# A helical minibinder on an archaeal M67 metallopeptidase

The surface we are looking at is built from two short helical stretches of the target, with neighbouring loops and a little of a strand. It mixes aromatic and aliphatic side chains with charged ones, many of them glutamates. It belongs to an M67 family metallopeptidase from a Candidatus Bathyarchaeota archaeon, and our sequence may be just one domain of that protein.

Here is the target: MYESWDTDFIVKMSLDQVNLLIEEARRKFPIEICGGLFGIINGKEVLVKKISFLRNVLASRELFEVDPEEFLAEFIKSEREGLQHIGFFHSHPGTTEPSKIDLKFMELWPGTIWLIISSLNRNIAAYRIVNGKLRLVYIRILHV

And here is the starting binder, 64 residues with two main helices: MDDDLDPEELEKLRELLKQLFRFAMSSGNWEQSAKQWREILRQFKSYAREVLERAKEEKAKEQQ

The two are predicted to dock like this:
């Protein structure tokens, strides 16, 4: 399956947010980081307002599982702040492409954004599932 | 902050999330497992909305 773009959908992030994700992924290498993304969803635009690092209960180089108690706490706190759950992030050692297991998780969280960070290559990609197909999502860096 | 939420409702939300996050590696029948997973996700979203709306209503009454 080749990757294609969701050309009308944009994820907005600050440079500080992107750098935070990349630096934490490198700091925790070889353990994968993971967590939740919260913010404002406005049609085809998503603004990331909060990044919540959550414990990876598997502590694995190839797999991740967020701590459900930490996720619930962050979900409730974010909703009370007026922020919606946008999606998730996790890191890989080398590639920003989803694994087969990642794709299964993405299919089970319809409509969410998935950020994958490469620890060693220091890059990031965003994805979503649209009509059962994997799509790359453009990340627009905000200058604030 | 969570102090104004019903402990029993919070525990139910917690259990639903535990099921969701532990689910992916547990079954050899993926199609049936995915169907069950999506139902649990629906229950979590629906119940979480109810819990949070109830908490908002209680706060509004206290401020009147």
């Amino acid at each position: 399956m080749y990757e294609s773009w969701d050309t009308d959908f944009i994820v907005k992030m600050s440079l500080d947010q992107v750098n935070l994700l990349i630096e934490e992924a490198r700091r925790k290498f070889p353990i994968e980081i993971c967590g939740g993304l919260f913010g404002i969803i406005n049609g085809k635009e998503v603004l990331v307002k909060k990044i919540s690092f959550l414990r990876n209960v598997l502590a694995s180089r190839e797999l991740f599982e967020v701590d459900p108690e930490e996720f619930l706490a962050e979900f409730i706190k974010s909703e009370r702040e007026g922020l919606q759950h946008i999606g998730f992030f996790h890191s890989h050692p080398g590639t920003t492409e989803p694994s087969k297991i990642d794709l299964k998780f993405m299919e089970l969280w319809p409509g969410t954004i998935w950020l994958i960070i490469s620890s060693l290559n220091r890059n990031i990609a965003a994805y979503r599932i649209v009509n059962g197909k994997l799509r790359l999502v453009y990340i627009r860096i905000l200058h604030v | 902050m969570d102090d104004d939420l019903d402990p029993e409702e919070l525990e139910k939300l917690r259990e639903l999330l535990k099921q969701l996050f532990r689910f992916a590696m547990s079954s050899g029948n993926w199609e049936q497992s995915a169907k069950q997973w999506r139902e649990i996700l629906r229950q979590f979203k629906s119940y979480a909305r109810e819990v949070l709306e109830r908490a908002k209503e209680e706060k509004a009454k206290e401020q009147q």

Every structure and every verdict on binding comes from computation, with no experiment behind it. We compare each variant with the best design so far, which we call the reference. At first that is the starting binder, which the modelling cannot place on the target with confidence.

## The two helices and the loop between them

We begin with Arg14→Leu in the binder's first helix and Phe44→Tyr in its second. Without a dependable starting pose, we cannot say what either old residue touches. The pair is a predicted loss. The variant has no reliable placement either, so contacts offer no explanation, and we cannot tell which replacement is responsible.

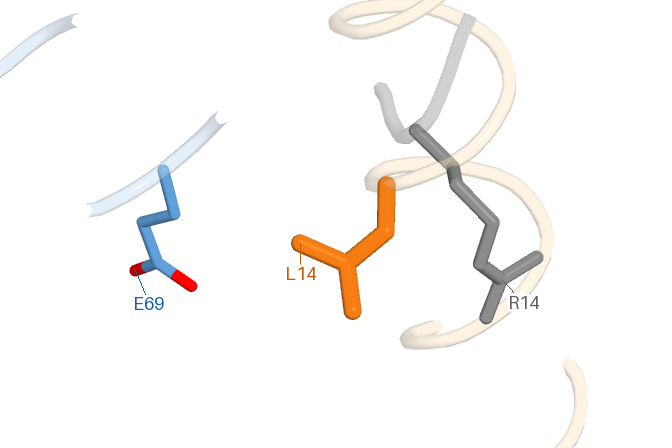
Arg14→Leu near target Glu69, with the old binder laid onto the new pose; in the close-ups the old side chain is gray, the new one orange and target residues blue. Only one of the repeated predictions is pictured each time, with dashes for its possible hydrogen bonds; the text follows the consensus of the predictions, so the two can differ.

Now take Phe44→Thr alone, again with no trustworthy contacts for the phenylalanine. This variant is expected to be a weaker binder, and its position remains uncertain. Threonine is smaller, more polar and less comfortable in a helix, any of which might matter.

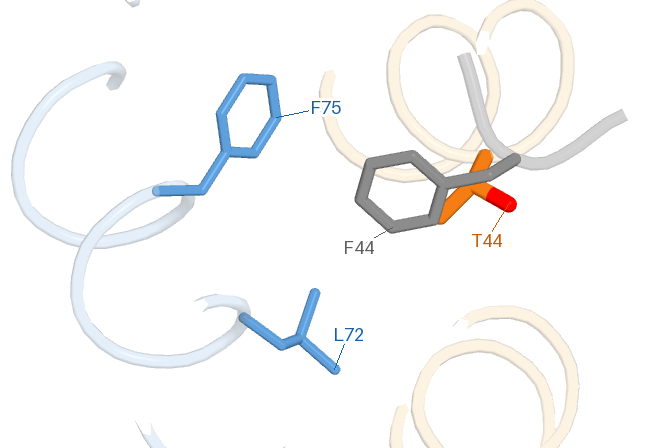
Phe44→Thr with target Leu72 and Phe75.

Next comes Ala24→Pro, in the loop joining the helices, where the alanine's partners are likewise unknown. The result is a predicted gain, and it becomes the reference. We now have a credible pose, yet Pro24 makes no consistent contact with the target. Proline restricts the backbone, so it may help by shaping the loop and setting the helices in a useful arrangement.

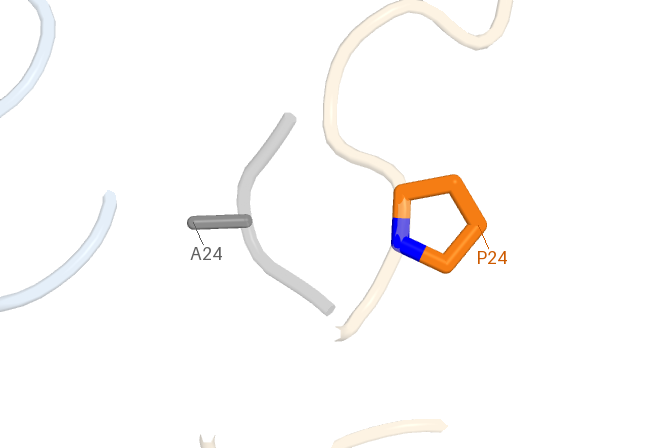
Ala24→Pro, with the old binder laid onto the new pose and no target residue close enough to draw.

## The binder's face toward Glu69, Leu72 and Glu79

In this reference, binder Arg14 lies against target Glu69 and forms a salt bridge with it. What does Arg14→Lys do? Predicted binding is essentially unchanged, and we keep arginine. Lysine touches target Glu69 and Leu72 without making the salt bridge, which suggests that the charge pair is dispensable or that the nonpolar contact makes up for it.

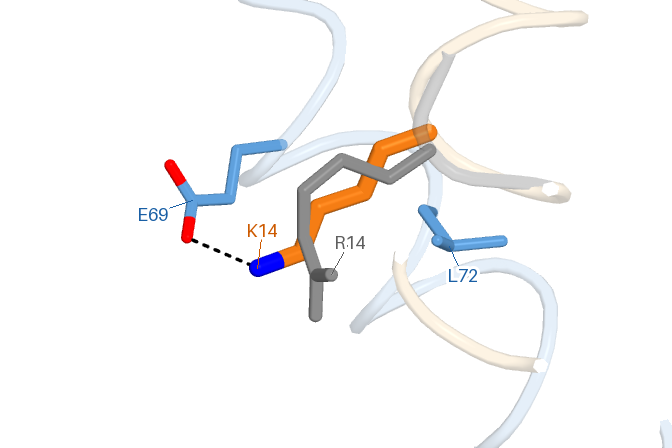
Arg14→Lys with target Glu69 and Leu72.

Let us combine Arg14→Gln with Leu52→Pro. The arginine has its salt bridge to target Glu69, while the leucine, in the second helix, rests against target Glu79. This is a far poorer predicted binder, and no dependable pose survives. Proline is the natural suspect, since inside a helix it removes a backbone hydrogen bond and tends to cause a kink, but the paired change cannot establish that.

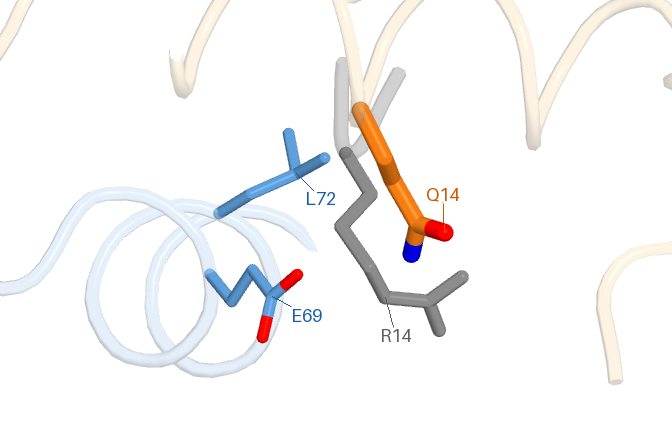
Arg14→Gln with target Glu69 and Leu72.

Binder Leu17, in the first helix, sits against target Phe71 and Leu72. With Leu17→Tyr we get a large predicted loss, and the binder can no longer be placed reliably. Probably this nonpolar spot fits leucine closely and cannot accommodate a long aromatic side chain ending in a hydroxyl.

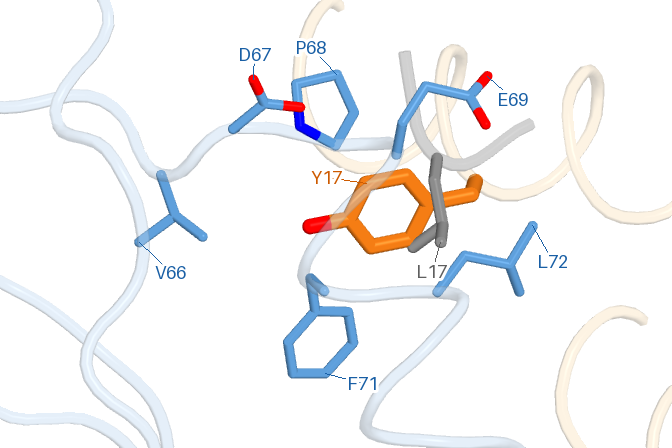
Leu17→Tyr with target Val66, Asp67, Pro68, Glu69, Phe71 and Leu72.

## The connecting loop and the edge near Arg80

Back in the connecting loop, Phe23→Trp replaces a residue that has no regular partner on the target. The variant is expected to be a stronger binder, so Trp23 joins Pro24 in the reference. The tryptophan has no regular partner either, but binder Met25 now meets target Lys104 and makes a backbone hydrogen bond to it. The benefit seems indirect, perhaps because the larger ring settles the loop.

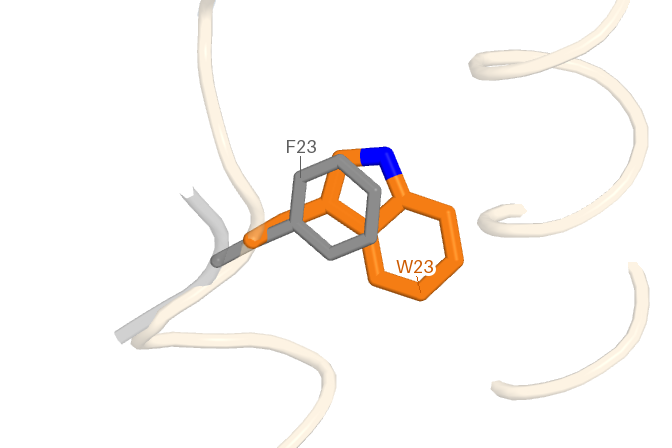
Phe23→Trp, with no target residue close enough to draw.

Binder Leu52 now lies against both Glu79 and Arg80 of the target, and the replacement is Leu52→Glu. Predicted binding falls sharply, and the pose becomes uncertain. A glutamate might have paired with Arg80, but it also brings negative charge close to Glu79. Leucine can cover the hydrocarbon stems of both residues without that repulsion, which may be why it suits the position.

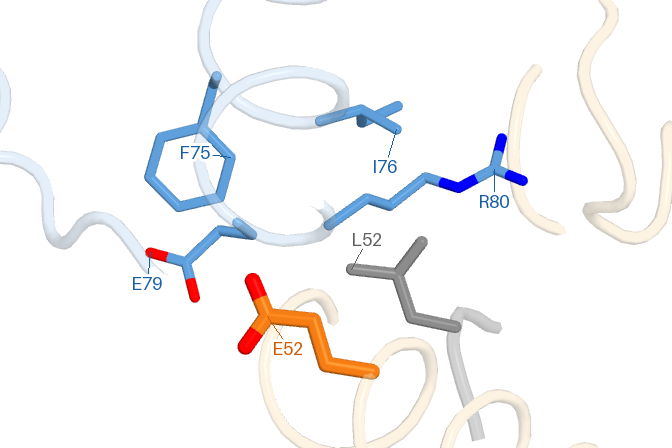
Leu52→Glu with target Phe75, Ile76, Glu79 and Arg80.

In the binder's N-terminal loop, Leu5 touches target Ile76 and Arg80. Leu5→Ile moves a branch closer to the backbone, and gives a poorer predicted binder. Isoleucine keeps the same partners. Farther away, binder Trp23 reaches target Leu108, while binder Arg38 loses a hydrogen bond to the backbone of target Glu107. The local contacts do not explain the loss, though a small shift of the whole binder might.

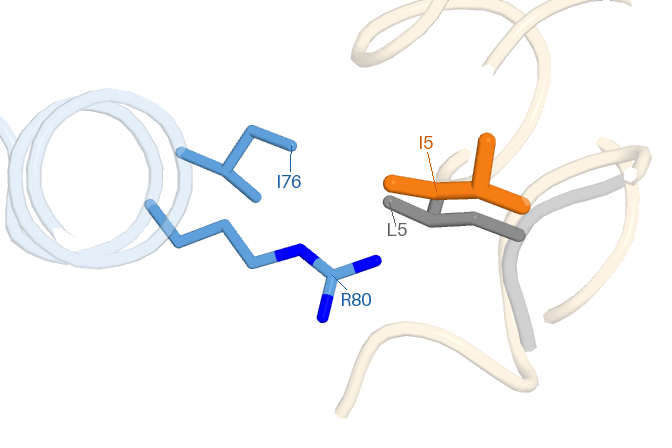
Leu5→Ile with target Ile76 and Arg80.

## Across the interface, from Ile76 to Trp109

Consider Arg14→Ile together with Trp37→Ala. The arginine is paired with target Glu69, and the tryptophan, in the second helix, leans on target Leu108 and Trp109. Together they bring a predicted gain, and both are carried forward.

Ile14 touches target Glu69 and Leu72, and Ala37 retains only Leu108. Binder Leu20 now reaches target Trp109, and Pro24 meets target Phe105 and Leu108, although the hydrogen bonds from Met25 and Arg38 disappear. Removing the bulky ring may let other residues close in, and isoleucine may suit Leu72, but we cannot divide the credit.

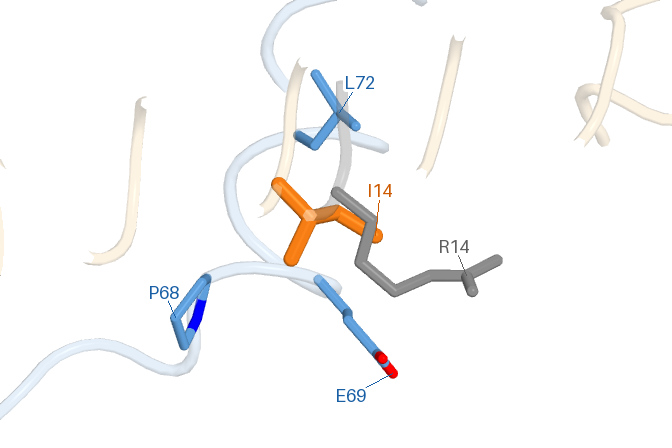
Arg14→Ile with target Pro68, Glu69 and Leu72.

Near the N-terminus, binder Asp2 only grazes target Ile76. Asp2→Tyr leaves predicted binding about where it is, so aspartate stays. Tyrosine does lie against target Ala73 and Ile76, and it hydrogen bonds to the Ala73 backbone. Extra contacts on a probably mobile tail may simply be worth little.

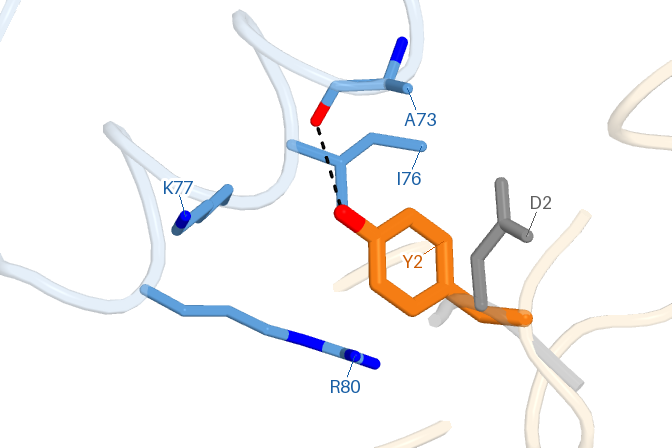
Asp2→Tyr with target Ala73, Ile76, Lys77 and Arg80.

Now we make Lys18→Leu and Phe21→Tyr in the first helix. The lysine touches target Pro68, and the phenylalanine nestles among target Val66, Pro68, Phe71, Phe88 and Trp109. We end up with a poorer predicted binder.

Leu18 still touches Pro68. Tyr21 picks up target Glu65 and a hydrogen bond to the Val66 backbone, but loses Phe71 and Phe88, and several contacts shift elsewhere. The hydroxyl may hold the ring out of the depths of this aromatic pocket, though Leu18 could also contribute to the loss.

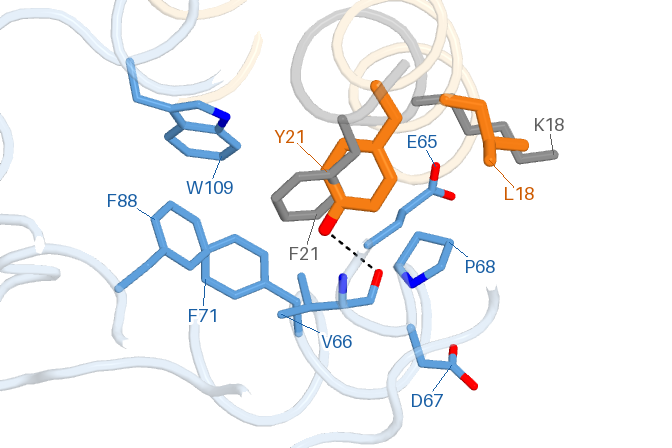
Phe21→Tyr and Lys18→Leu with target Glu65, Val66, Asp67, Pro68, Phe71, Phe88 and Trp109.

Binder Ile14 rests on target Glu69 and Leu72. Ile14→Leu makes no appreciable difference to the prediction, and the reference keeps isoleucine. Leucine holds both partners and adds target Pro68. This position appears tolerant, since lysine can stand in for arginine and leucine for isoleucine.

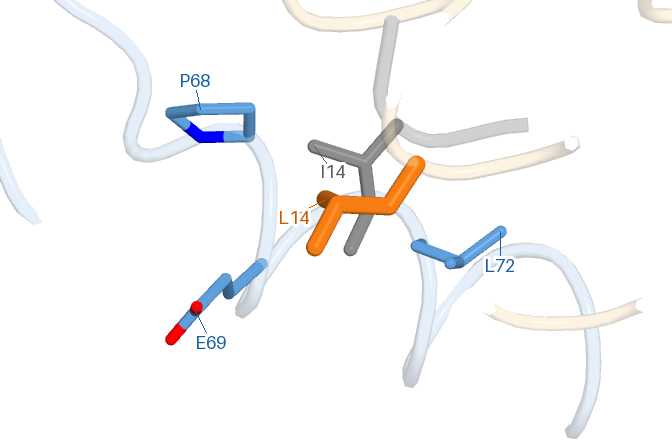
Ile14→Leu with target Pro68, Glu69 and Leu72.

Its neighbour, binder Leu13, also contacts target Leu72. With Leu13→Phe, the design is expected to be a much weaker binder, and it has no reliable pose. As at position 17, an aromatic ring may be too bulky, either against the target or between the binder's own helices.

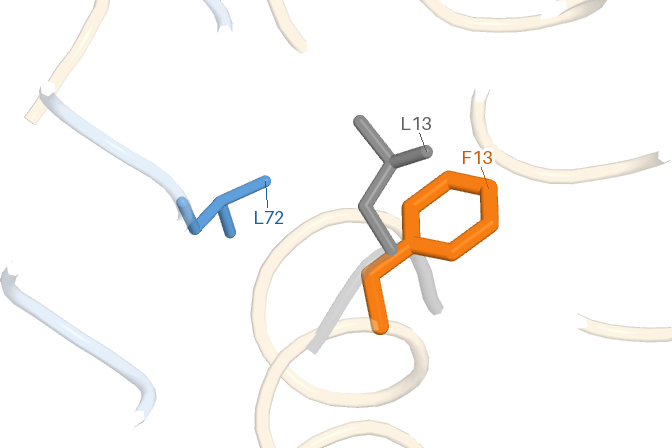
Leu13→Phe with target Leu72.

## Around Leu108 and the Phe71 pocket

Binder Ala37 touches target Leu108, and Ala37→Gly removes its methyl group. This is a better predicted binder, and we adopt it. Glycine only brushes Leu108, but binder Arg38 now lies against that residue and regains its hydrogen bond to the target's Glu107 backbone. Binder Met25 also reaches target Leu63. Glycine usually destabilizes a helix, so the likely compensation is room for its neighbours to fit more closely.

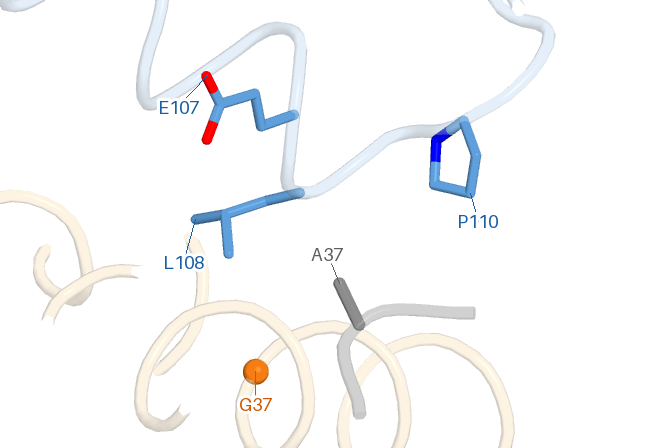
Ala37→Gly with target Glu107, Leu108 and Pro110.

Next we pair Phe21→Tyr with Ala34→Leu. The phenylalanine fills its pocket and touches target Glu65, while the alanine, in the second helix, just skims target Glu107 and Leu108. The outcome is a predicted loss.

Leu34 meets Glu107, but Tyr21 gives up target Phe71, Phe88 and Trp109, and binder Arg22 loses its salt bridge to target Glu65. Both variants containing Tyr21 show this retreat from the pocket. That points toward the hydroxyl as the problem, although neither tests it alone.

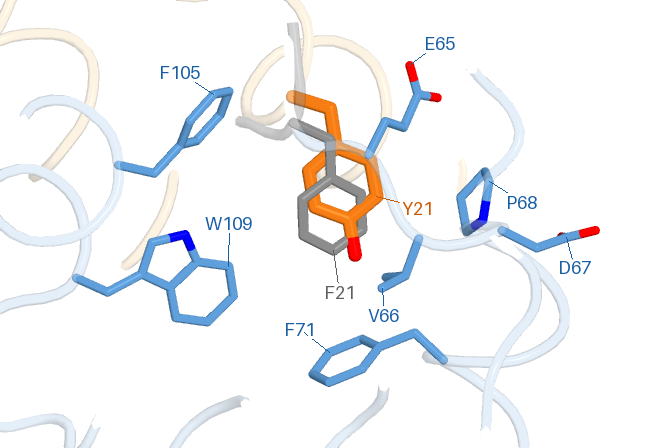
Phe21→Tyr with target Glu65, Val66, Asp67, Pro68, Phe71, Phe105 and Trp109.

Now Ala34→Leu comes with Arg38→Leu. The alanine is only just in reach of target Glu107 and Leu108. The arginine lies over target Leu108 and Pro110 and hydrogen bonds to the Glu107 backbone. The combination is expected to be a stronger binder and becomes the reference.

Leu34 settles against Glu107 and Leu108, and Leu38 keeps Leu108 and Pro110 without the hydrogen bond. Binder Met25 recovers its backbone bond to target Lys104, while Pro24 draws away from the target. Two leucines a helical turn apart plausibly make a good nonpolar cover for this patch, but the gain belongs to the pair.

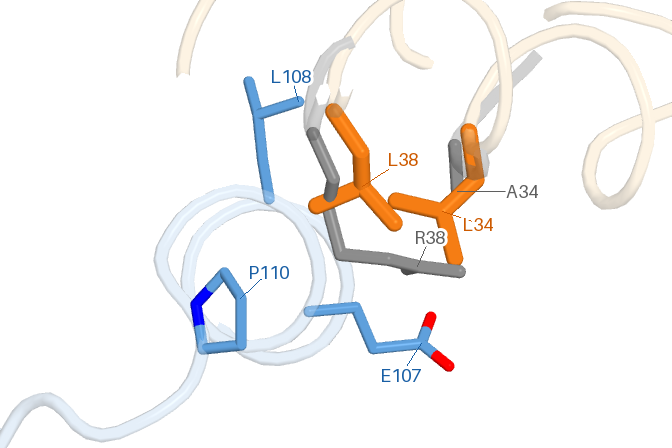
Arg38→Leu and Ala34→Leu with target Glu107, Leu108 and Pro110.

Binder Lys18 touches target Pro68, whereas binder Glu39, in the second helix, has no lasting target contact. Lys18→Arg with Glu39→Gln is a predicted draw, and neither is kept. Arg18 still meets Pro68 and Gln39 remains uninvolved, while binder Leu17 adds target Pro68 and Trp109. These conservative replacements seem to leave the important packing intact.

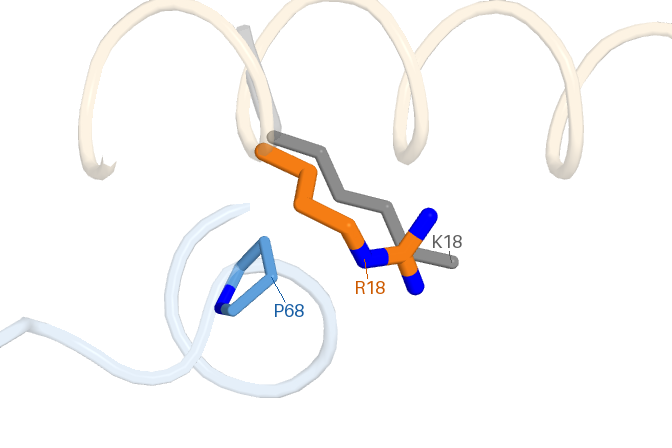
Lys18→Arg with target Pro68.

## The whole interface

The best design carries Arg14→Ile, Phe23→Trp, Ala24→Pro, Ala34→Leu, Trp37→Gly and Arg38→Leu. It is a far better predicted binder than the start, and its interface is modelled with confidence.

Its sequence is: MDDDLDPEELEKLIELLKQLFRWPMSSGNWEQSLKQGLEILRQFKSYAREVLERAKEEKAKEQQ

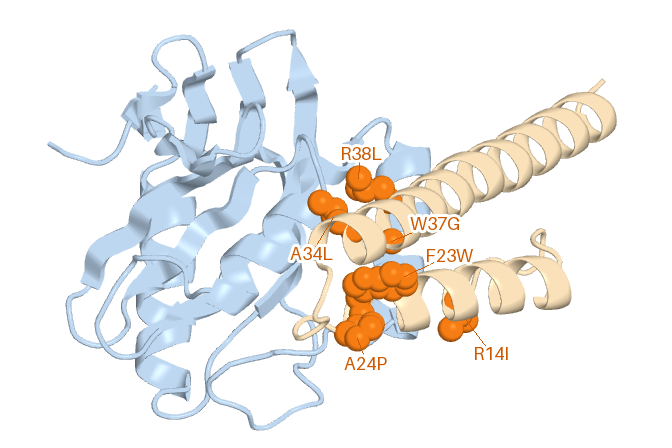
The whole final complex, with the target in pale blue, the binder in pale orange and the side chains that differ from the start as orange spheres.

So what does this target want? The predictions favor a closely fitted nonpolar centre. Binder Phe21 occupies the pocket formed by target Val66, Pro68, Phe71, Phe88 and Trp109. Leucines at binder positions 13 and 17 cover target Leu72, with Leu17 also meeting Phe71, and Phe44 lies against target Leu72 and Phe75. Position 14 takes isoleucine or leucine and needs no salt bridge.

Around target Leu108, Trp109 and Pro110, the favored design uses leucines at binder positions 20, 34, 38 and 41, with as little side chain as possible at 37. Trp23 and Pro24 appear to help mainly by shaping the loop that presents Met25 to target Lys104. At the other end, binder Leu5 and Leu52 cover target Ile76. Polar links sit at the rim, from binder Asp2 and Asp4 to target Arg80, Arg22 to target Glu65, and Trp30 to target Glu107, though their individual worth is not established.

The predictions argue against aromatic bulk at binder positions 13 and 17, glutamate at 52, threonine at 44 and isoleucine at 5. Tyrosine at 21 or 44 and proline at 52 also look unfavorable, with less certainty because each comes with another replacement. Above all, they favor nonpolar side chains sized to their sites, even at the cost of a hydrogen bond or salt bridge.